The target, a DNA-directed DNA polymerase family A palm domain-containing protein from a Candidatus Woesearchaeota archaeon, had the sequence: MRASKKVLDELVSTKDIDRAKQLVSKFEELGKNCTDFVNAYKTLEEYIKRYSVERPETVPLLCVAGKYLTGTNLGKNKIKNGRIIRQKLLYGEIDDLSMIYCWCAAELFGPEWIKKLCRDLVKERCAEESAILICRIHDHTTVGIPRNVMERIKSYVY

The starting design, a 66-residue minibinder, had the sequence: MTKVEIAIEILEARRKRLEERLEEYIKSGSPDSKEIIEILREMLDFTDDLIEIMEKAREEQRRERR

A model of the two together, with the target as the first chain:
Amino acid sequence: MRASKKVLDELVSTKDIDRAKQLVSKFEELGKNCTDFVNAYKTLEEYIKRYSVERPETVPLLCVAGKYLTGTNLGKNKIKNGRIIRQKLLYGEIDDLSMIYCWCAAELFGPEWIKKLCRDLVKERCAEESAILICRIHDHTTVGIPRNVMERIKSYVY
Amino acid sequence: MTKVEIAIEILEARRKRLEERLEEYIKSGSPDSKEIIEILREMLDFTDDLIEIMEKAREEQRRERR
Repeated sequence: MRASKKVLDELVSTKDIDRAKQLVSKFEELGKNCTDFVNAYKTLEEYIKRYSVERPETVPLLCVAGKYLTGTNLGKNKIKNGRIIRQKLLYGEIDDLSMIYCWCAAELFGPEWIKKLCRDLVKERCAEESAILICRIHDHTTVGIPRNVMERIKSYVY
Repeated sequence: MTKVEIAIEILEARRKRLEERLEEYIKSGSPDSKEIIEILREMLDFTDDLIEIMEKAREEQRRERR
């Protein structure tokens, strides 16, 4: 089995945000050379197409893997991912998937979208639940900052 | 402390560290600091907006508990 397939198979099955972050980083590393990048990108597109039908709740995390691989947000799933994340965070049970989606929101969306989500969280959930989710989202926020700059900033701030 | 109050405290601590880092970059005067300064200002603004959202939630929570 191809290494990229192994990583994505585990990624769609994991409920642990720390493991999900490790797997996304591992997937990015698999695509560092030109030959492996093309293969990883094709595999990712196949997984997004397949899981959009079979398990749509996994698509935001797959798109985060795509962002890490390519360095840019894969825009064609933006509206769908927004609806999936909003539905879960505003109305769903707060669980391990909610923690992953706080990260996905921070990675895939900009500050105006996130502020709208946070205002809606305060409106739709009790204050304690909104506090948990808003702090988690803030913890992951990059706000469009290049990763090397963010790493410098985070090492001095967080 | 409620979880809302703890969240505000966490966000305020993060804001303070961002502000201290911003001041360091401004004082350094390095030419390559301009991009980082702009980014830190945007992060401070975003953090302030989230603190404001949480403060409104805390105020509503306090009124409902009285």

The site was a largely helical surface, against which the binder laid two helices. Throughout, residues numbered above 100 belong to the target and all others to the binder. The structures and binding effects described here, however plausible, were computed and not measured.

Round 1 applied A7D/L11F/I36N/R65L to the starting design. In helix 1, A7 had rested on A131 and L11 on H138, while I36 and R65 in helix 2 had made little or no contact. The variant was predicted to bind far worse and could not be placed reliably. Burying a charge at position 7 or crowding H138 may have been responsible.

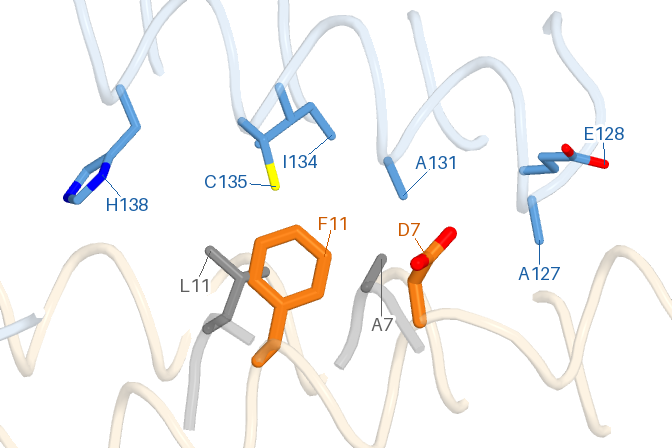
L11F and A7D near target A131, C135 and H138, with old side chains gray, new ones orange and target residues blue. Here and below, any dashes link polar atoms that lie close in one sampled model; a bond that most other predictions lack is treated as absent in the text.

Round 2 made M43Y/D49A in helix 2, where M43 had lain against I145 and M150 and D49 had formed a salt bridge with K115. The modelled interface improved, and this became the working design. Y43 touched V143 and M150 and hydrogen-bonded to Y158 and the H138 backbone, while A49 still touched K115. The tyrosine's bonds possibly outweighed the lost salt bridge, although neither edit was tested alone.

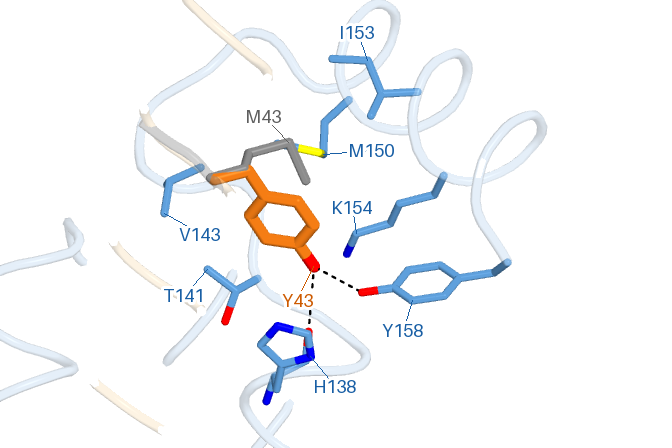
M43Y among target H138, V143, M150 and Y158.

In round 3, K3N/F46L replaced a helix 1 lysine lying on E128 and I132 and a helix 2 phenylalanine spanning P111, I114, K115, H138, T141 and V143. The pair outperformed the working design in silico and was kept. N3 hydrogen-bonded to E128 through both backbone and side chain, and L46 retained I114, K115 and T141. Y43 shifted to T141, leaving V143, M150 and Y158. Asparagine's short amide may have suited E128, but the leucine could also have contributed.

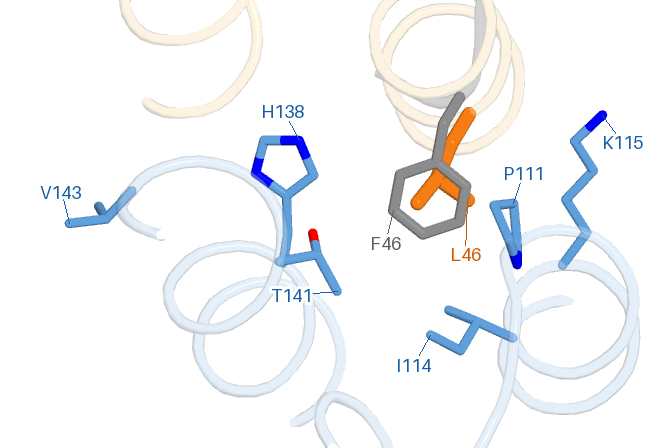
F46L beside target P111, I114, K115 and T141.

Round 4, L11V/L50V, shortened two leucines that met H138 from opposite helices, L50 also touching C118 and I134. The result was a poorer predicted binder. V11 scarcely reached the target, V50 kept only H138, and N3 lost its backbone bond to E128. Valine was probably too short to fill this region.

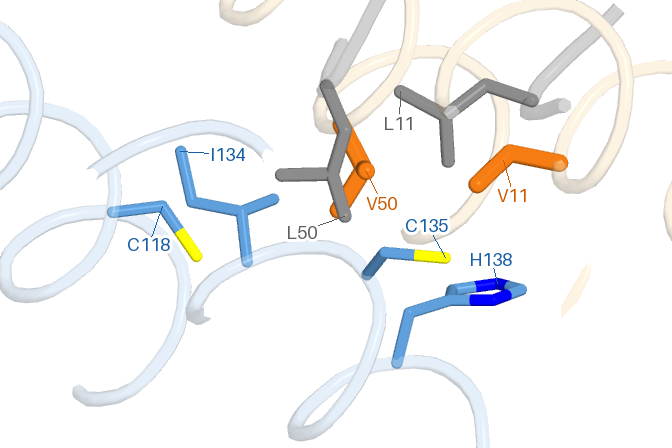
L50V and L11V near target C118, I134 and H138.

Round 5 combined E35S/L50I in helix 2, altering the salt-bridge partner of R152 and the leucine set against C118, I134 and H138. The modelled interface deteriorated sharply, leaving no dependable binding geometry. Either the lost charge pair or the awkward fit of a β-branched side chain could have explained this.

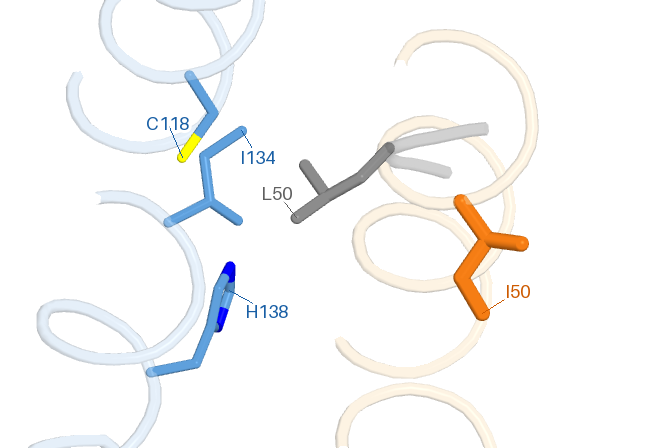
L50I beside target C118, I134 and H138.

Round 6, V4I/A49Y, enlarged residues resting on A127 and K115, respectively. Together the edits were predicted to weaken binding. I4 stayed on A127, and Y49 kept K115 and hydrogen-bonded to R119, but I53 lost R119 and L46 lost T141. The tyrosine may have gained its bond at its neighbours' expense.

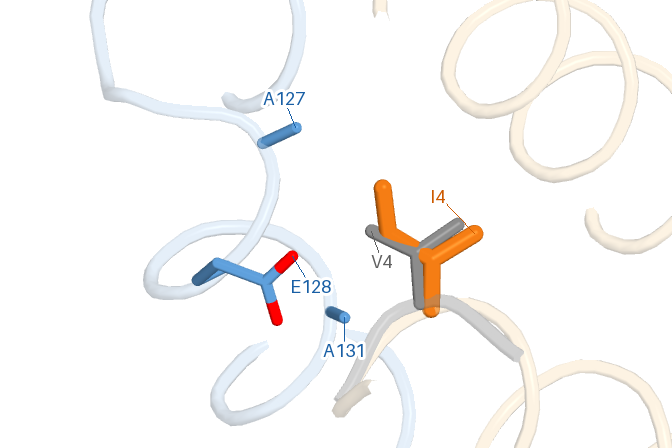
V4I near target A127, E128 and A131.

Round 7 tested N3Y alone, exchanging the asparagine hydrogen-bonded to E128. This variant underperformed by a wide margin in silico. Y3 lay against E128 and I132, much as the original lysine had, without the hydrogen bonds. Polar pairing therefore seemed to matter more than bulk at the start of helix 1.

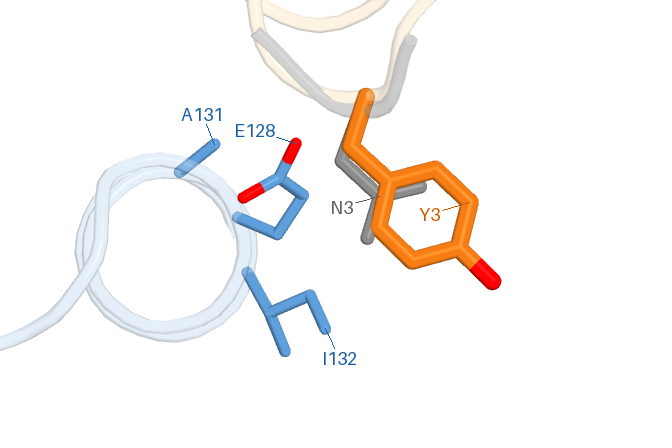
N3Y beside target E128, A131 and I132.

In round 8, T47Q changed a helix 2 threonine that had both touched and hydrogen-bonded to H138. The edit was predicted to weaken binding greatly, and no convincing complex emerged. Glutamine, although also able to form hydrogen bonds, was presumably too long for so close an approach.

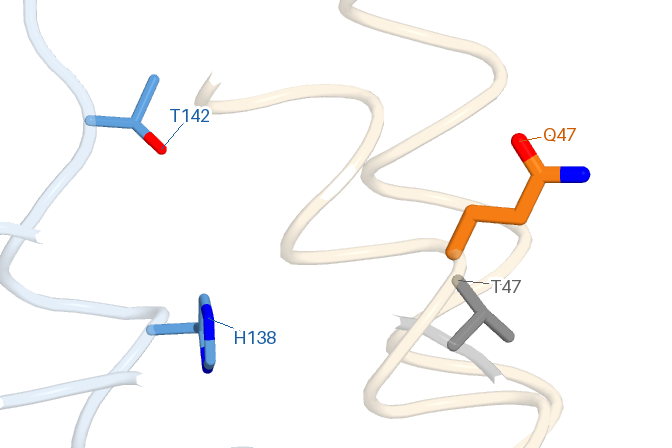
T47Q near target H138 and T142.

Round 9, L11A/L50F, shrank one of the leucines against H138 and enlarged the other. It gave a much poorer predicted binder. F50 added I114 and T141 to the leucine's contacts, but L46 lost I114 and A11 only grazed H138. The ring apparently competed with its neighbour and failed to compensate for the smaller residue 11.

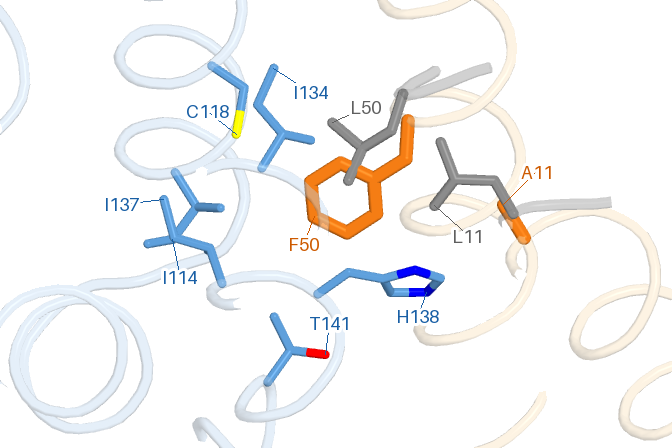
L50F and L11A among target I114, C118, I134, H138 and T141.

Round 10 introduced A57L late in helix 2, where alanine had only brushed V122 and A127. The variant was predicted to bind worse, so the round 3 sequence remained the working design. L57 settled on both residues, while L46 lost T141. The added bulk may have nudged the helix, though the contacts offered no clear explanation.

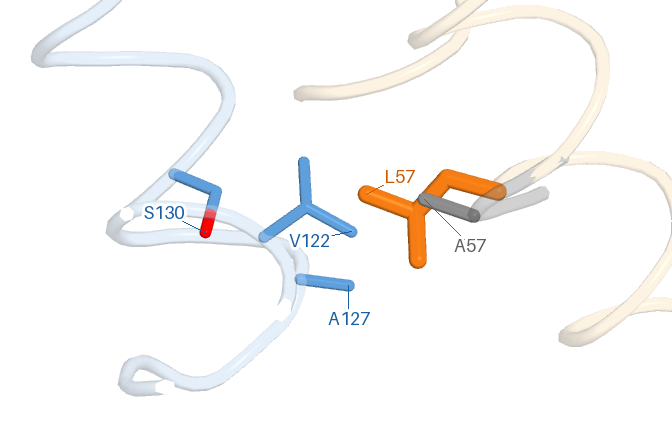
A57L beside target V122, A127 and S130.

Round 11 made I10Y in helix 1, where isoleucine had hardly reached C135. The edit was predicted to strengthen binding and was carried forward. Y10 lay on C135 and hydrogen-bonded to D139. R14 gained bonds to T142 and the D139 backbone, and the V4 backbone gained one to E128. Tyrosine probably suited the spot because its ring spanned the gap and delivered a hydroxyl to the carboxylate.

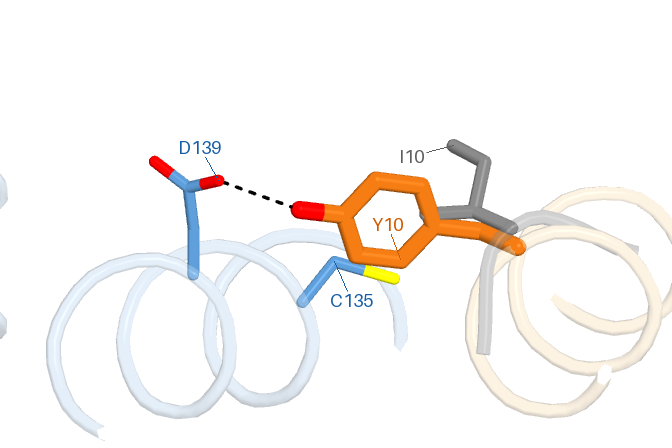
I10Y near target C135 and D139.

Round 12 brought together R14K/D32Y/Y43K/L46I. R14 had bonded to H138, D139 and T142, and D32, early in helix 2, had skimmed Y156. Y43 had rested on T141, and L46 on I114, K115 and T141. The combination was a better predicted binder and became the working design. K14 kept the H138 contact and D139 salt bridge, Y32 covered Y156 and V157, and I46 moved to P111. K43 touched T142 and hydrogen-bonded to the backbone of T141 and G144. The new packing and backbone bonds plausibly offset arginine's lost hydrogen bonds, but no single edit could be credited.

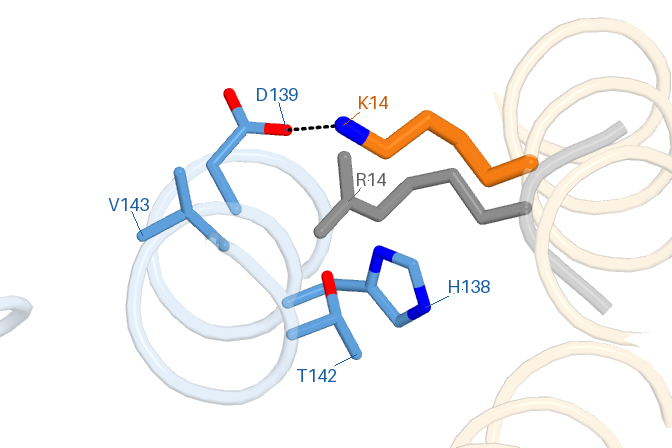
R14K beside target H138, D139 and T142.

Round 13 applied N3K/A7V/K43S/L50M. N3 had bonded to E128 and K43 to T141 and G144, A7 had sat just short of A131 and C135, and L50 had met C118, I134 and H138. The modelled interface deteriorated markedly. V7 reached A131 and C135, and M50 kept the leucine's partners, but the hydrogen bonds at positions 3 and 43 disappeared, as did K14's salt bridge. These polar losses were a likely cause.

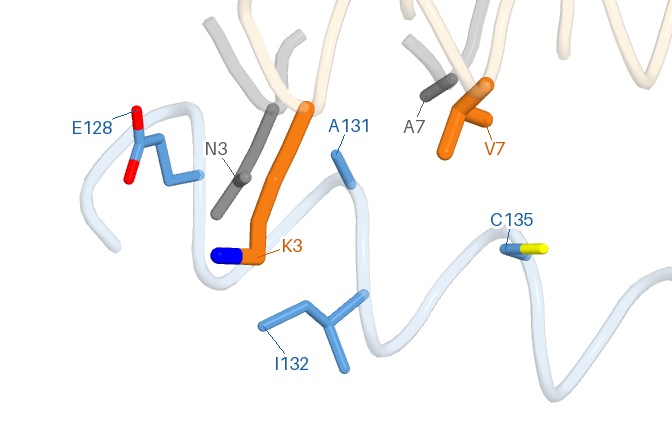
N3K and A7V near target E128, A131, I132 and C135.

In round 14, N3T/I46R altered the asparagine bonded to E128 and the isoleucine on P111. The variant was predicted to bind much worse, and its placement was uncertain. Threonine may not have reproduced the amide's bonds, or arginine may have been repelled by nearby K115.

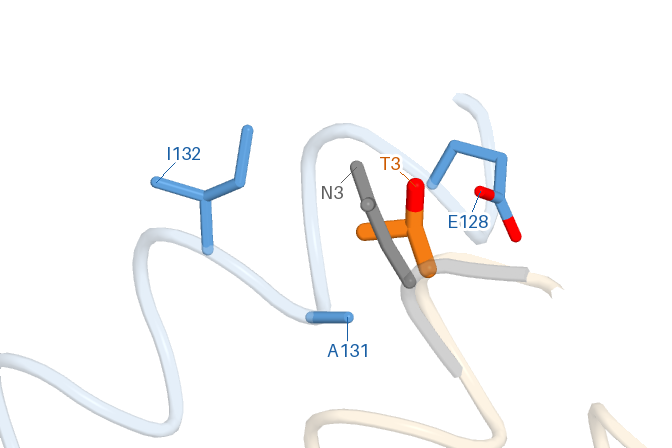
N3T, laid onto the earlier design's pose, near target E128, A131 and I132.

Round 15, Y32F/I53D, changed the tyrosine on Y156 and V157 and a helix 2 isoleucine nestled among C118, R119 and V122. It underperformed severely in silico, with no trustworthy arrangement of the complex. Since phenylalanine preserved the ring, the likelier cause was a carboxylate in a largely nonpolar contact, despite the nearby R119.

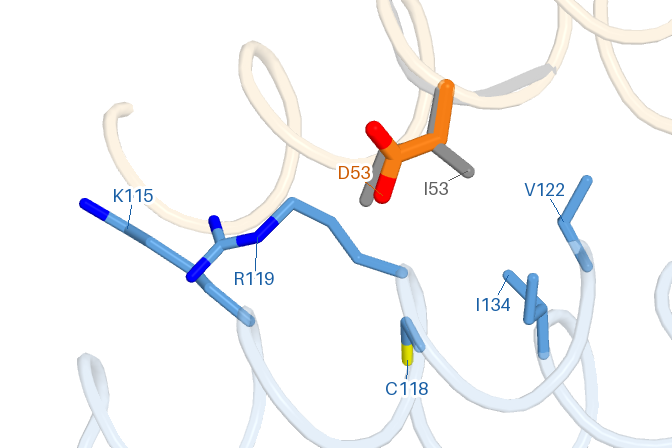
I53D, laid onto the earlier design's pose, beside target C118, R119 and V122.

Round 16 made T2H/L11D, at a loop residue on the fringe of E128 and the helix 1 leucine against H138. The pair was predicted to weaken binding drastically, and the binder's position could not be established. Aspartate probably removed needed nonpolar packing, consistent with the other variants at position 11.

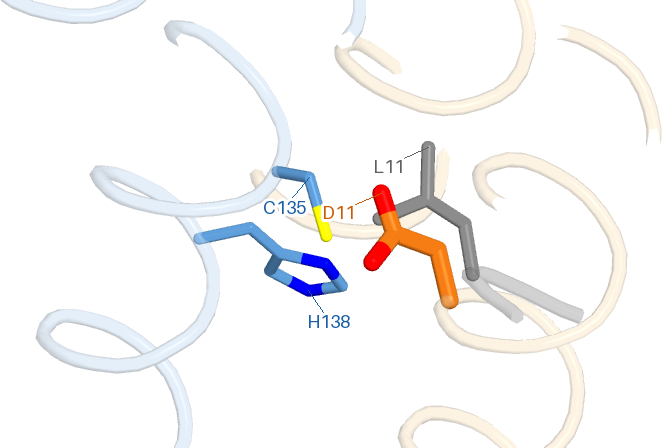
L11D near target C135 and H138.

The best design overall came from round 12. It carried K3N/I10Y/R14K/D32Y/M43K/F46I/D49A, had a confidently modelled interface and was predicted to bind far better than the start. Its sequence was: MTNVEIAIEYLEAKRKRLEERLEEYIKSGSPYSKEIIEILREKLDITDALIEIMEKAREEQRRERR

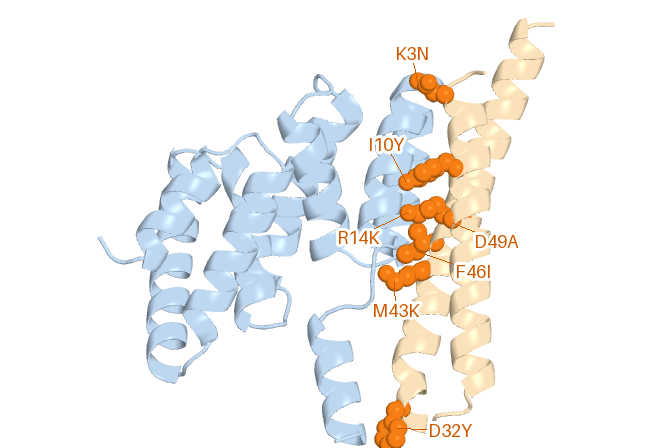
The whole final complex, with the target pale blue, the binder pale orange and side chains differing from the start as orange spheres.

Taken together, the predictions favored a closely fitted centre around target H138, made of binder L11, L50 and the small, hydrogen-bonding T47, with nonpolar I53 and M54 continuing over C118, V122 and I134. Every variant replacing either leucine fared worse, although each carried other edits. Around this centre, the predictions favored well-placed polar groups, most clearly asparagine at 3 for E128 and tyrosine at 10 for C135 and D139. A positive residue at 14 facing D139, a lysine at 43 reaching the target backbone, an aromatic ring at 32 and an aliphatic side chain at 46 were supported only in combination. They disfavored lengthening residue 47, enlarging residue 57, giving up the bonds to E128 and, probably, placing charges at 7, 11, 46 or 53. Added packing alone was no guarantee of better predicted binding.